User: The target is a YwqK family antitoxin from Fusobacterium, or possibly one domain of it.

Target: MKKILCFFSLIFSFSFSQNIKLEESNGILLNKENKKPFTGTLKDGKDRQYFHKGRADGKWLSFYSNGKLKTIENWKDGKLDGKYIVYTEEGKKYMEIFYDKGIEDGHYKLFNLDGSPRIVGRFKNGKATGKWKRYN

Starting minibinder, 69 residues: SPRALLERLERAVERQPGTIDGRRYRGWGRVARVLLDEWLDSDDPDAARDAASFVADLASEALRRLERR

Structure prediction before any mutation:
């Protein structure tokens, strides 16, 4: 119950913003009214978070207060899968991480605010591999 | 201290590994650990300062999300 409360506290805040009552049961986000796994998009302002059968899925977007894109997250079956991108308020990439089925795998890139590279490296199966380079 | 912030981030992720934010910020913690291990004790003091600054920034932002209410 108390561990579920922590999870519900985060997801519950988001669902209250959209006036949808949700609860987590056995790792699945359920619609409280019909007791079925939630499928749909939670929206908060311009932010969008898709769930399929109670699990985070698809492309999630978040935005700065100035309306510009802040993050793109790719989810599949409740796990990050593909690119995770953070942008600056000026619309340039700031950080990029690749995931495979919830595990860091692929390039990591950190950019200076002017868009130039700052740090580049790689992960394989959650572990840093190869040479990590620092610029500037 | 960037080490203390990173350790705090790592513990916060471990307390909620299956949550959205736990899964989201695990990767930030993994990156911060690489930067700290590679450059914090580097012979190049600019690299060490950059690593300390990056780790602190990443960990502070992630902790604001993981430790709120």
């Amino acid at each position: 119950m108390k561990k579920i409360l922590c999870f519900f506290s985060l997801i519950f805040s988001f669902s209250f913003s959209q006036n949808i009552k949700l609860e987590e049961s056995n790792g699945i986000l359920l619609n409280k009214e019909n007791k079925k796994p939630f499928t749909g998009t939670l929206k908060d302002g311009k932010d969008r978070q898709y769930f399929h059968k109670g699990r985070a899925d698809g492309k999630w977007l978040s935005f700065y207060s100035n309306g510009k894109l802040k993050t793109i997250e790719n989810w599949k079956d409740g796990k990050l899968d593909g690119k995770y991108i953070v942008y600056t308020e000026e619309g340039k990439k700031y950080m990029e991480i690749f995931y495979d089925k919830g595990i860091e795998d692929g390039h990591y890139k950190l950019f200076n605010l002017d868009g130039s590279p700052r740090i580049v490296g790689r992960f394989k199966n959650g572990k840093a591999t190869g040479k990590w380079k620092r610029y500037n | 201290s960037p080490r203390a912030l990173l350790e705090r981030l790592e513990r916060a992720v471990e307390r909620q590994p299956g949550t959205i934010d736990g899964r989201r910020y695990r990767g930030w913690g993994r990156v911060a650990r690489v930067l700290l291990d590679e450059w914090l004790d580097s012979d190049d003091p600019d690299a060490a300062r950059d690593a300390a600054s990056f780790v602190a920034d990443l960990a502070s932002e992630a902790l604001r999300r993981l430790e709120r209410r």

Where is the site?

Model: It spans target strands and loops rich in aromatic and charged residues, faced by the binder's second and third helices. Every structure and outcome here is a model's prediction, not a measurement.

User: What does the binder mutation R68M do?

Model: It scores far below the start. Neither side chain at this terminal loop position holds a contact. Elsewhere, binder R24 trades target Y84 for W60 and W75, and binder R30 leaves target F123, but nothing local explains why.

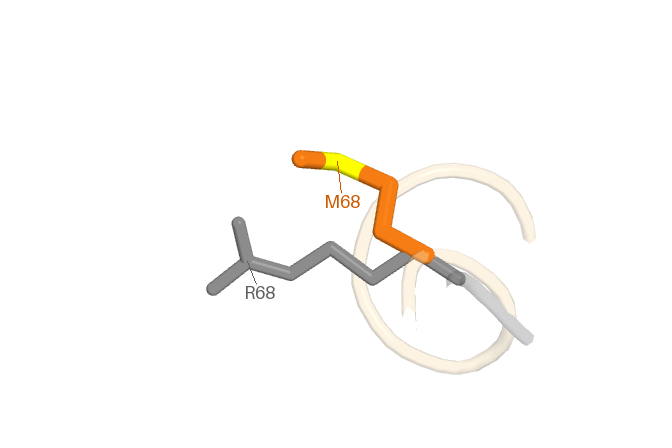
R68M, with the old binder overlaid on the new pose and no target residue near enough to draw; close-ups show old side chains gray, new ones orange and target residues blue. Each close-up shows one of several predicted models, with close polar atoms joined by dashes; some don't hold up in repeat predictions, and the text doesn't count them.

User: And W28I with D50A?

Model: The pair is predicted to be deleterious. In helix 2, the smaller isoleucine keeps target Y84 but loses M95. In helix 3, alanine gives up the salt bridges to target R118 and R134. The binder also shifts, and either mutation could be responsible.

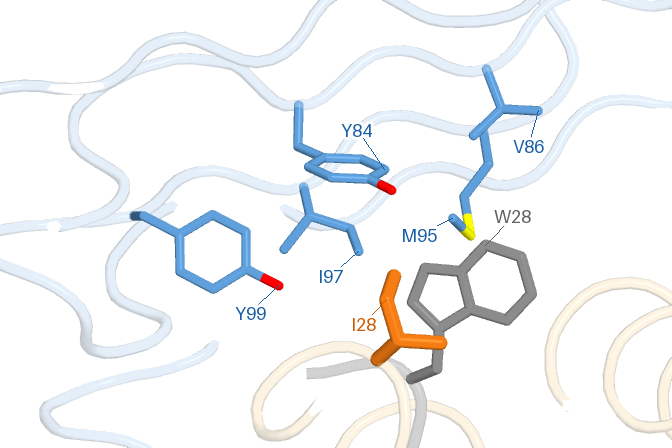
W28I beside target Y84, V86, M95, I97 and Y99.

User: What about E61R?

Model: It scores above the start and becomes the working design. The helix 3 glutamate has no stable partner, whereas arginine grazes target Y64. Binder D57 also gains a hydrogen bond to target Y94, so the benefit may be indirect.

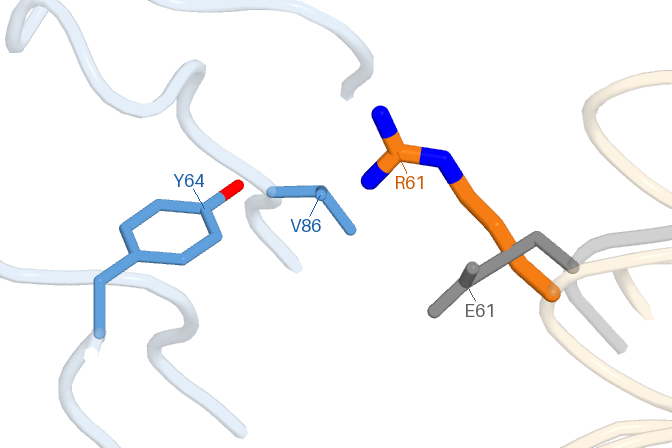
E61R near target Y64 and V86.

User: How do W28M and D46I fare together?

Model: Predicted affinity is much lower. Methionine still lies against target Y84 and M95 but lacks tryptophan's hydrogen bond to Y84. Position 46, in helix 3, only brushes target R134 either way. Binder F54 also loses target L110, R118 and I119. Neither mutation can be singled out.

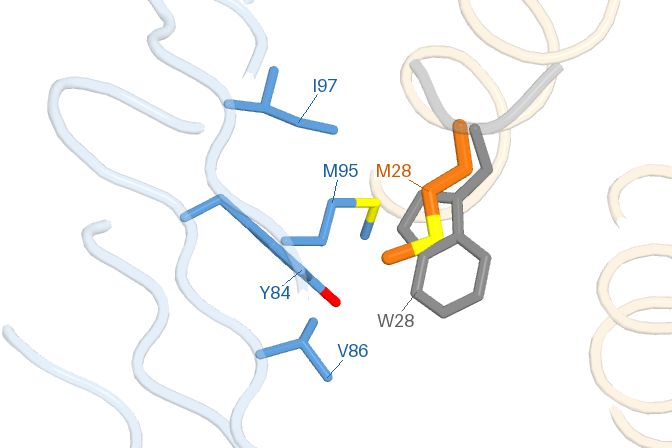
W28M with target Y84, V86, M95 and I97.

User: What happens with R26K?

Model: It scores far below the working design, and no reliable placement emerges. The helix 2 arginine forms a salt bridge with target E104 and a hydrogen bond to the target G102 backbone. Lysine keeps the charge but may be unable to reach both.

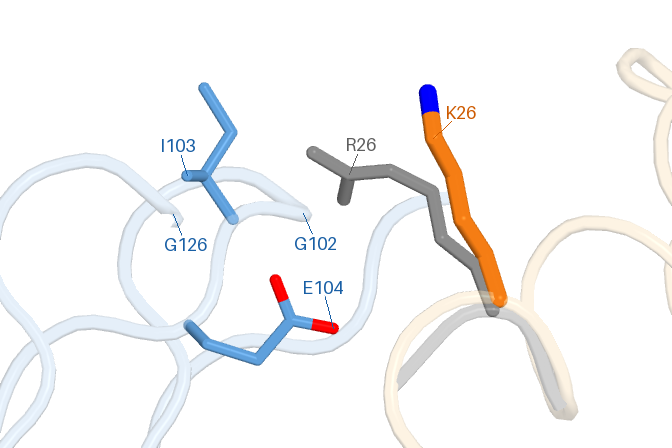
R26K near target G102, I103, E104 and G126.

User: And R23K?

Model: Predicted affinity is lower. Like arginine, this helix 2 lysine rests on target W75 and hydrogen-bonds to the target G78 backbone, so its own contacts don't explain the drop. Further away, binder W28 loses its hydrogen bond to target Y84, and binder L58 leaves target M95.

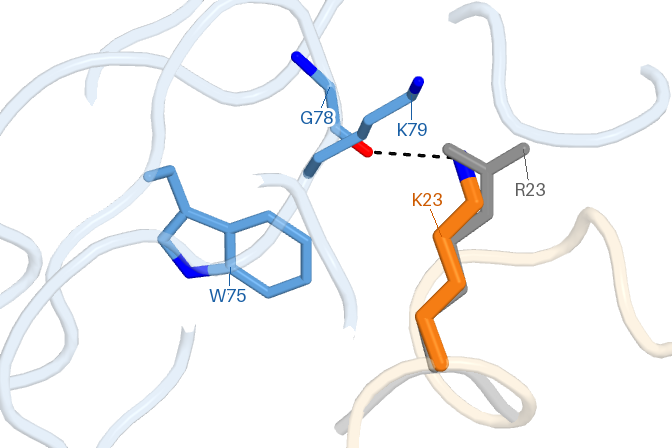
R23K beside target W75, G78 and K79.

User: What about Q16R with D21L?

Model: The pair is predicted to be beneficial and joins E61R in the working design. Neither loop position 16 nor helix 2 position 21 engages the target consistently, before or after. Binder L35 gains target W132 and binder R61 gains target Y94, while binder R24 leaves target Y84 and binder R30 loses a salt bridge to target E104. Which mutation helps, and how, is unclear.

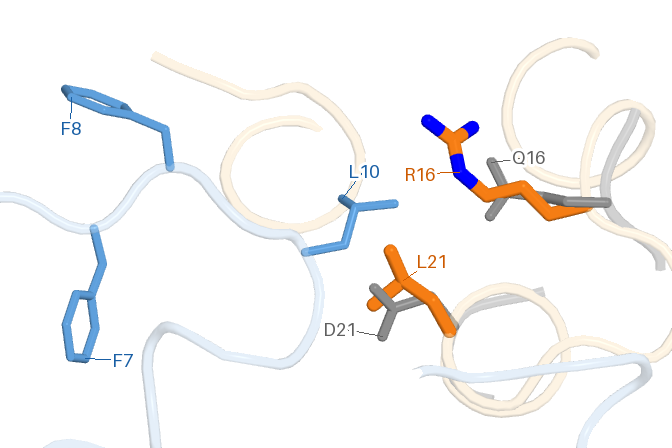
Q16R and D21L with target F7, F8 and L10.

User: How does V31F do?

Model: It scores far below the working design. Valine, in the middle of helix 2, sits against target Y108 and F123. Phenylalanine keeps Y108 but trades F123 for M95 and I97. The binder moves and its G27 loses a backbone hydrogen bond to target E104, suggesting that the ring is too bulky.

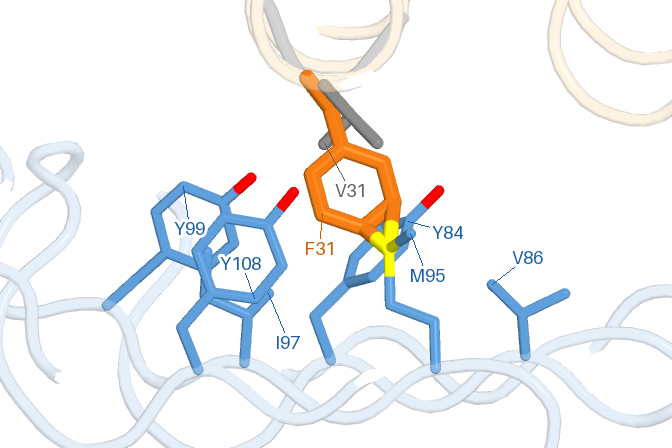
V31F among target Y84, V86, M95, I97, Y99 and Y108, with the old binder overlaid on the new pose.

User: And I20H?

Model: It is predicted to be strongly deleterious, leaving the binder's position uncertain. Early in helix 2, isoleucine nestles against target E24, F51 and W60, and its backbone hydrogen-bonds to E24. A polar ring probably suits this largely aromatic patch poorly.

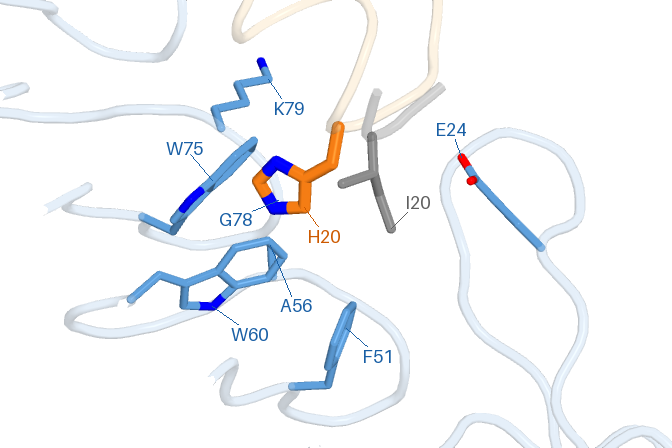
I20H, overlaid on the earlier design's pose, with target E24, F51, A56, W60, W75, G78 and K79.

User: What if R26K and V31F are combined?

Model: The combination scores below the working design, though less severely than either mutation did alone. Lysine merely grazes target E104, losing the salt bridge. Phenylalanine spreads across target M95, I97, Y108, K109, L110 and W132, but binder G27 again loses its bond to target E104. Broader contact evidently need not mean a better fit.

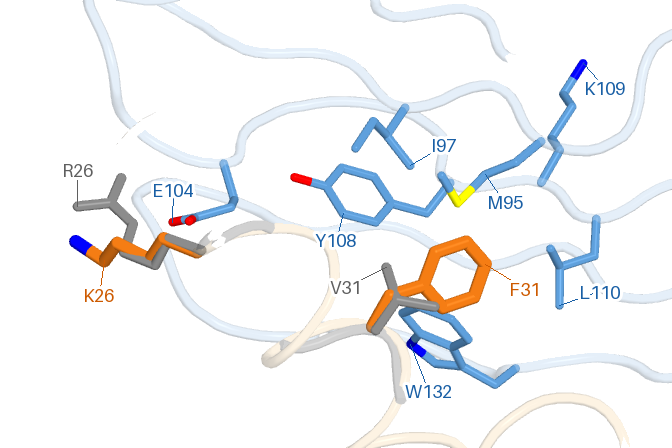
V31F and R26K with target M95, I97, E104, Y108, K109, L110 and W132.

User: What about V31L with D50L?

Model: Predicted affinity is much lower, and the binder is displaced. L31 leaves target F123 and adds M95, L110 and W132. L50 lies against target R118, I119 and R134 but cannot pair with the arginines' charges as aspartate does. Extra bulk and lost salt bridges are both plausible causes.

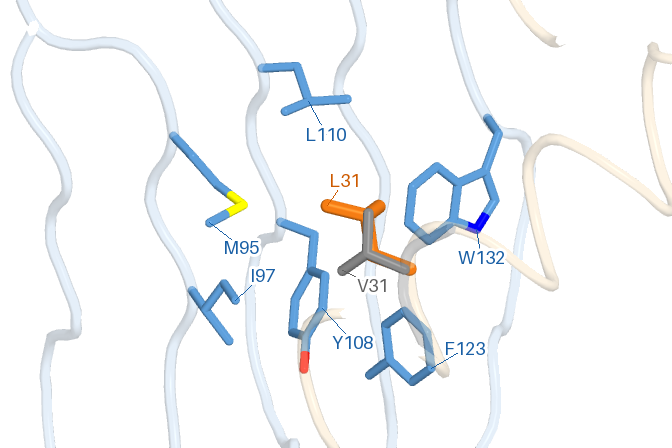
V31L among target M95, I97, Y108, L110, F123 and W132.

User: And R69S?

Model: It is predicted to be deleterious. The binder's last residue makes no lasting contact in either form. Binder I20 loses target E24 and binder R24 loses target W75, distant changes with no evident link to the mutation.

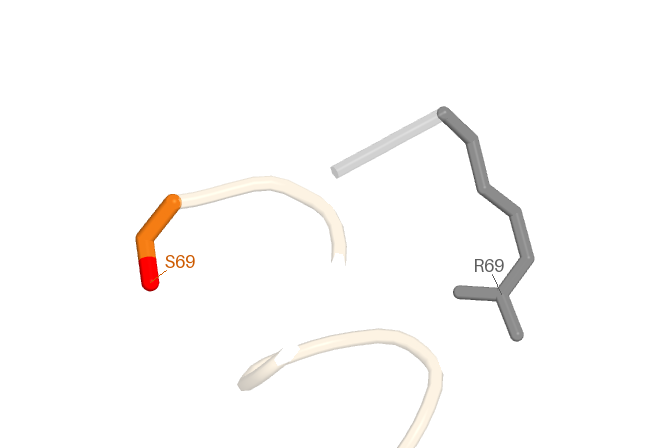
R69S, with the old binder overlaid on the new pose and no target residue near enough to draw.

User: What does G27Y do?

Model: It scores far below the working design. The helix 2 glycine hydrogen-bonds through its backbone to target E104. Tyrosine instead meets target W75, L80, Y99 and G102, bonding to the G102 backbone, with the binder docked differently. The original arrangement probably has no room for a ring.

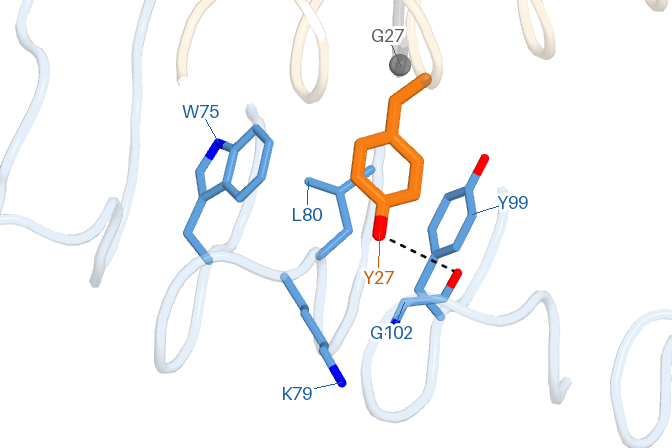
G27Y with target W75, K79, L80, Y99 and G102, the old binder overlaid on the new pose.

User: How about V34M?

Model: It is predicted to be strongly deleterious. This helix 2 valine fits against target F123, A128 and W132, while methionine keeps only F123 and reaches I97 and E104. The longer chain seems to push the binder aside: its R30 and V31 leave target F123, and its G27 leaves target E104.

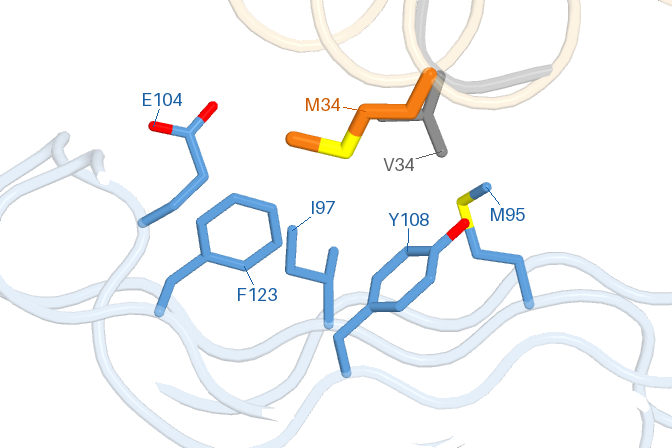
V34M with target M95, I97, E104, Y108 and F123, the old binder overlaid on the new pose.

User: And R24N?

Model: Predicted affinity is far lower, with no dependable binding position. The helix 2 arginine lies along target W60 and W75, forms a salt bridge with E73 and makes a backbone hydrogen bond to Y84. Short, neutral asparagine probably lacks both the reach and the charge needed.

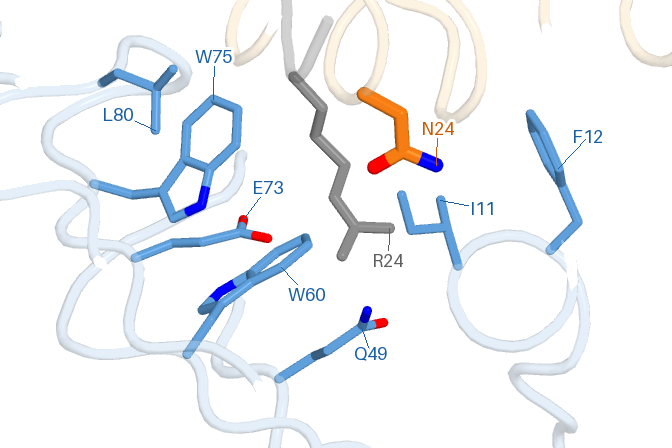
R24N with target I11, F12, Q49, W60, E73, W75 and L80.

User: What happens with I20W?

Model: It scores far below the working design, and the binder again cannot be placed reliably. Tryptophan is hydrophobic, yet fares poorly like histidine, suggesting that the patch at target E24, F51 and W60 favors isoleucine's compact, branched shape.

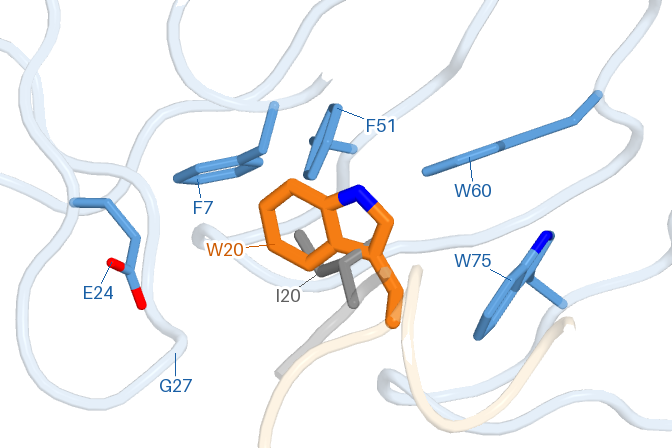
I20W with target F7, E24, G27, F51, W60 and W75.

User: And R23I?

Model: The mutation is predicted to be strongly deleterious. Isoleucine keeps target W75 but has no side-chain donor for the G78 backbone. The binder slips, its W28 leaving target V86 and M95 and its R30 losing the target G126 backbone. Lysine kept the G78 bond and cost less, so that bond probably matters, though it isn't sufficient.

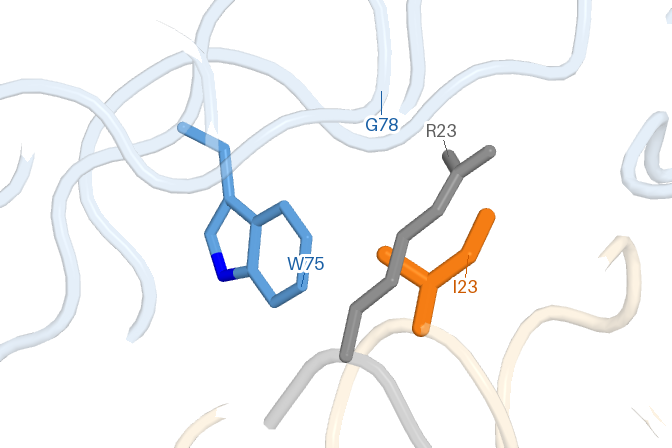
R23I beside target W75 and G78.

User: What about F54E with R61W?

Model: Predicted affinity is much lower. In helix 3, phenylalanine covers target L110, R118 and I119. Glutamate keeps L110, loses I119, forms a salt bridge with R118 and hydrogen-bonds to Y94. Tryptophan at 61 trades target Y94 for K70, and binder D57 and L58 also lose Y94. The new polar bonds apparently don't compensate, but the two mutations' effects cannot be separated.

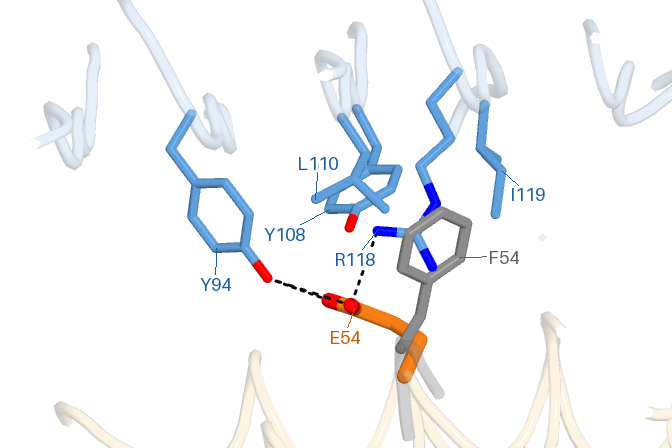
F54E with target Y94, Y108, L110, R118 and I119.

User: Which design is best overall?

Model: The one carrying Q16R, D21L and E61R, which scores above the start and has a confidently predicted interface.

Final design: SPRALLERLERAVERRPGTILGRRYRGWGRVARVLLDEWLDSDDPDAARDAASFVADLASRALRRLERR

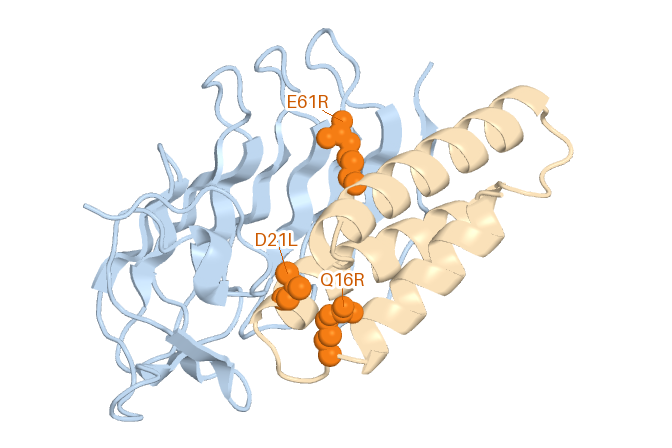
The final complex, with the target pale blue, the binder pale orange and side chains that differ from the start as orange spheres.

User: What does this target want from a binder?

Model: The predictions favor a close-fitting helix 2. That means isoleucine at 20 against target F51 and W60, glycine at 27 beside target E104, and small valines at 31 and 34 against target F123. They also favor arginines at 23, 24 and 26, reaching the target's G78 backbone, E73 and E104 respectively.

Binder W28 on target Y84 and M95, D50 between target R118 and R134, and F54 on target L110 and I119 look worth keeping, though each was changed only in paired mutations. Binder R30, L35 and W39 contribute contacts but are untested. Arginine is preferred over glutamate at 61, where binder helix 3 meets target Y94.

The predictions disfavor rings at 20, extra bulk at 27, 31 and 34, and shortening the helix 2 arginines, even to lysine. Nor are positions without contacts automatically free to change, since replacing R68 or R69 lowers predicted affinity.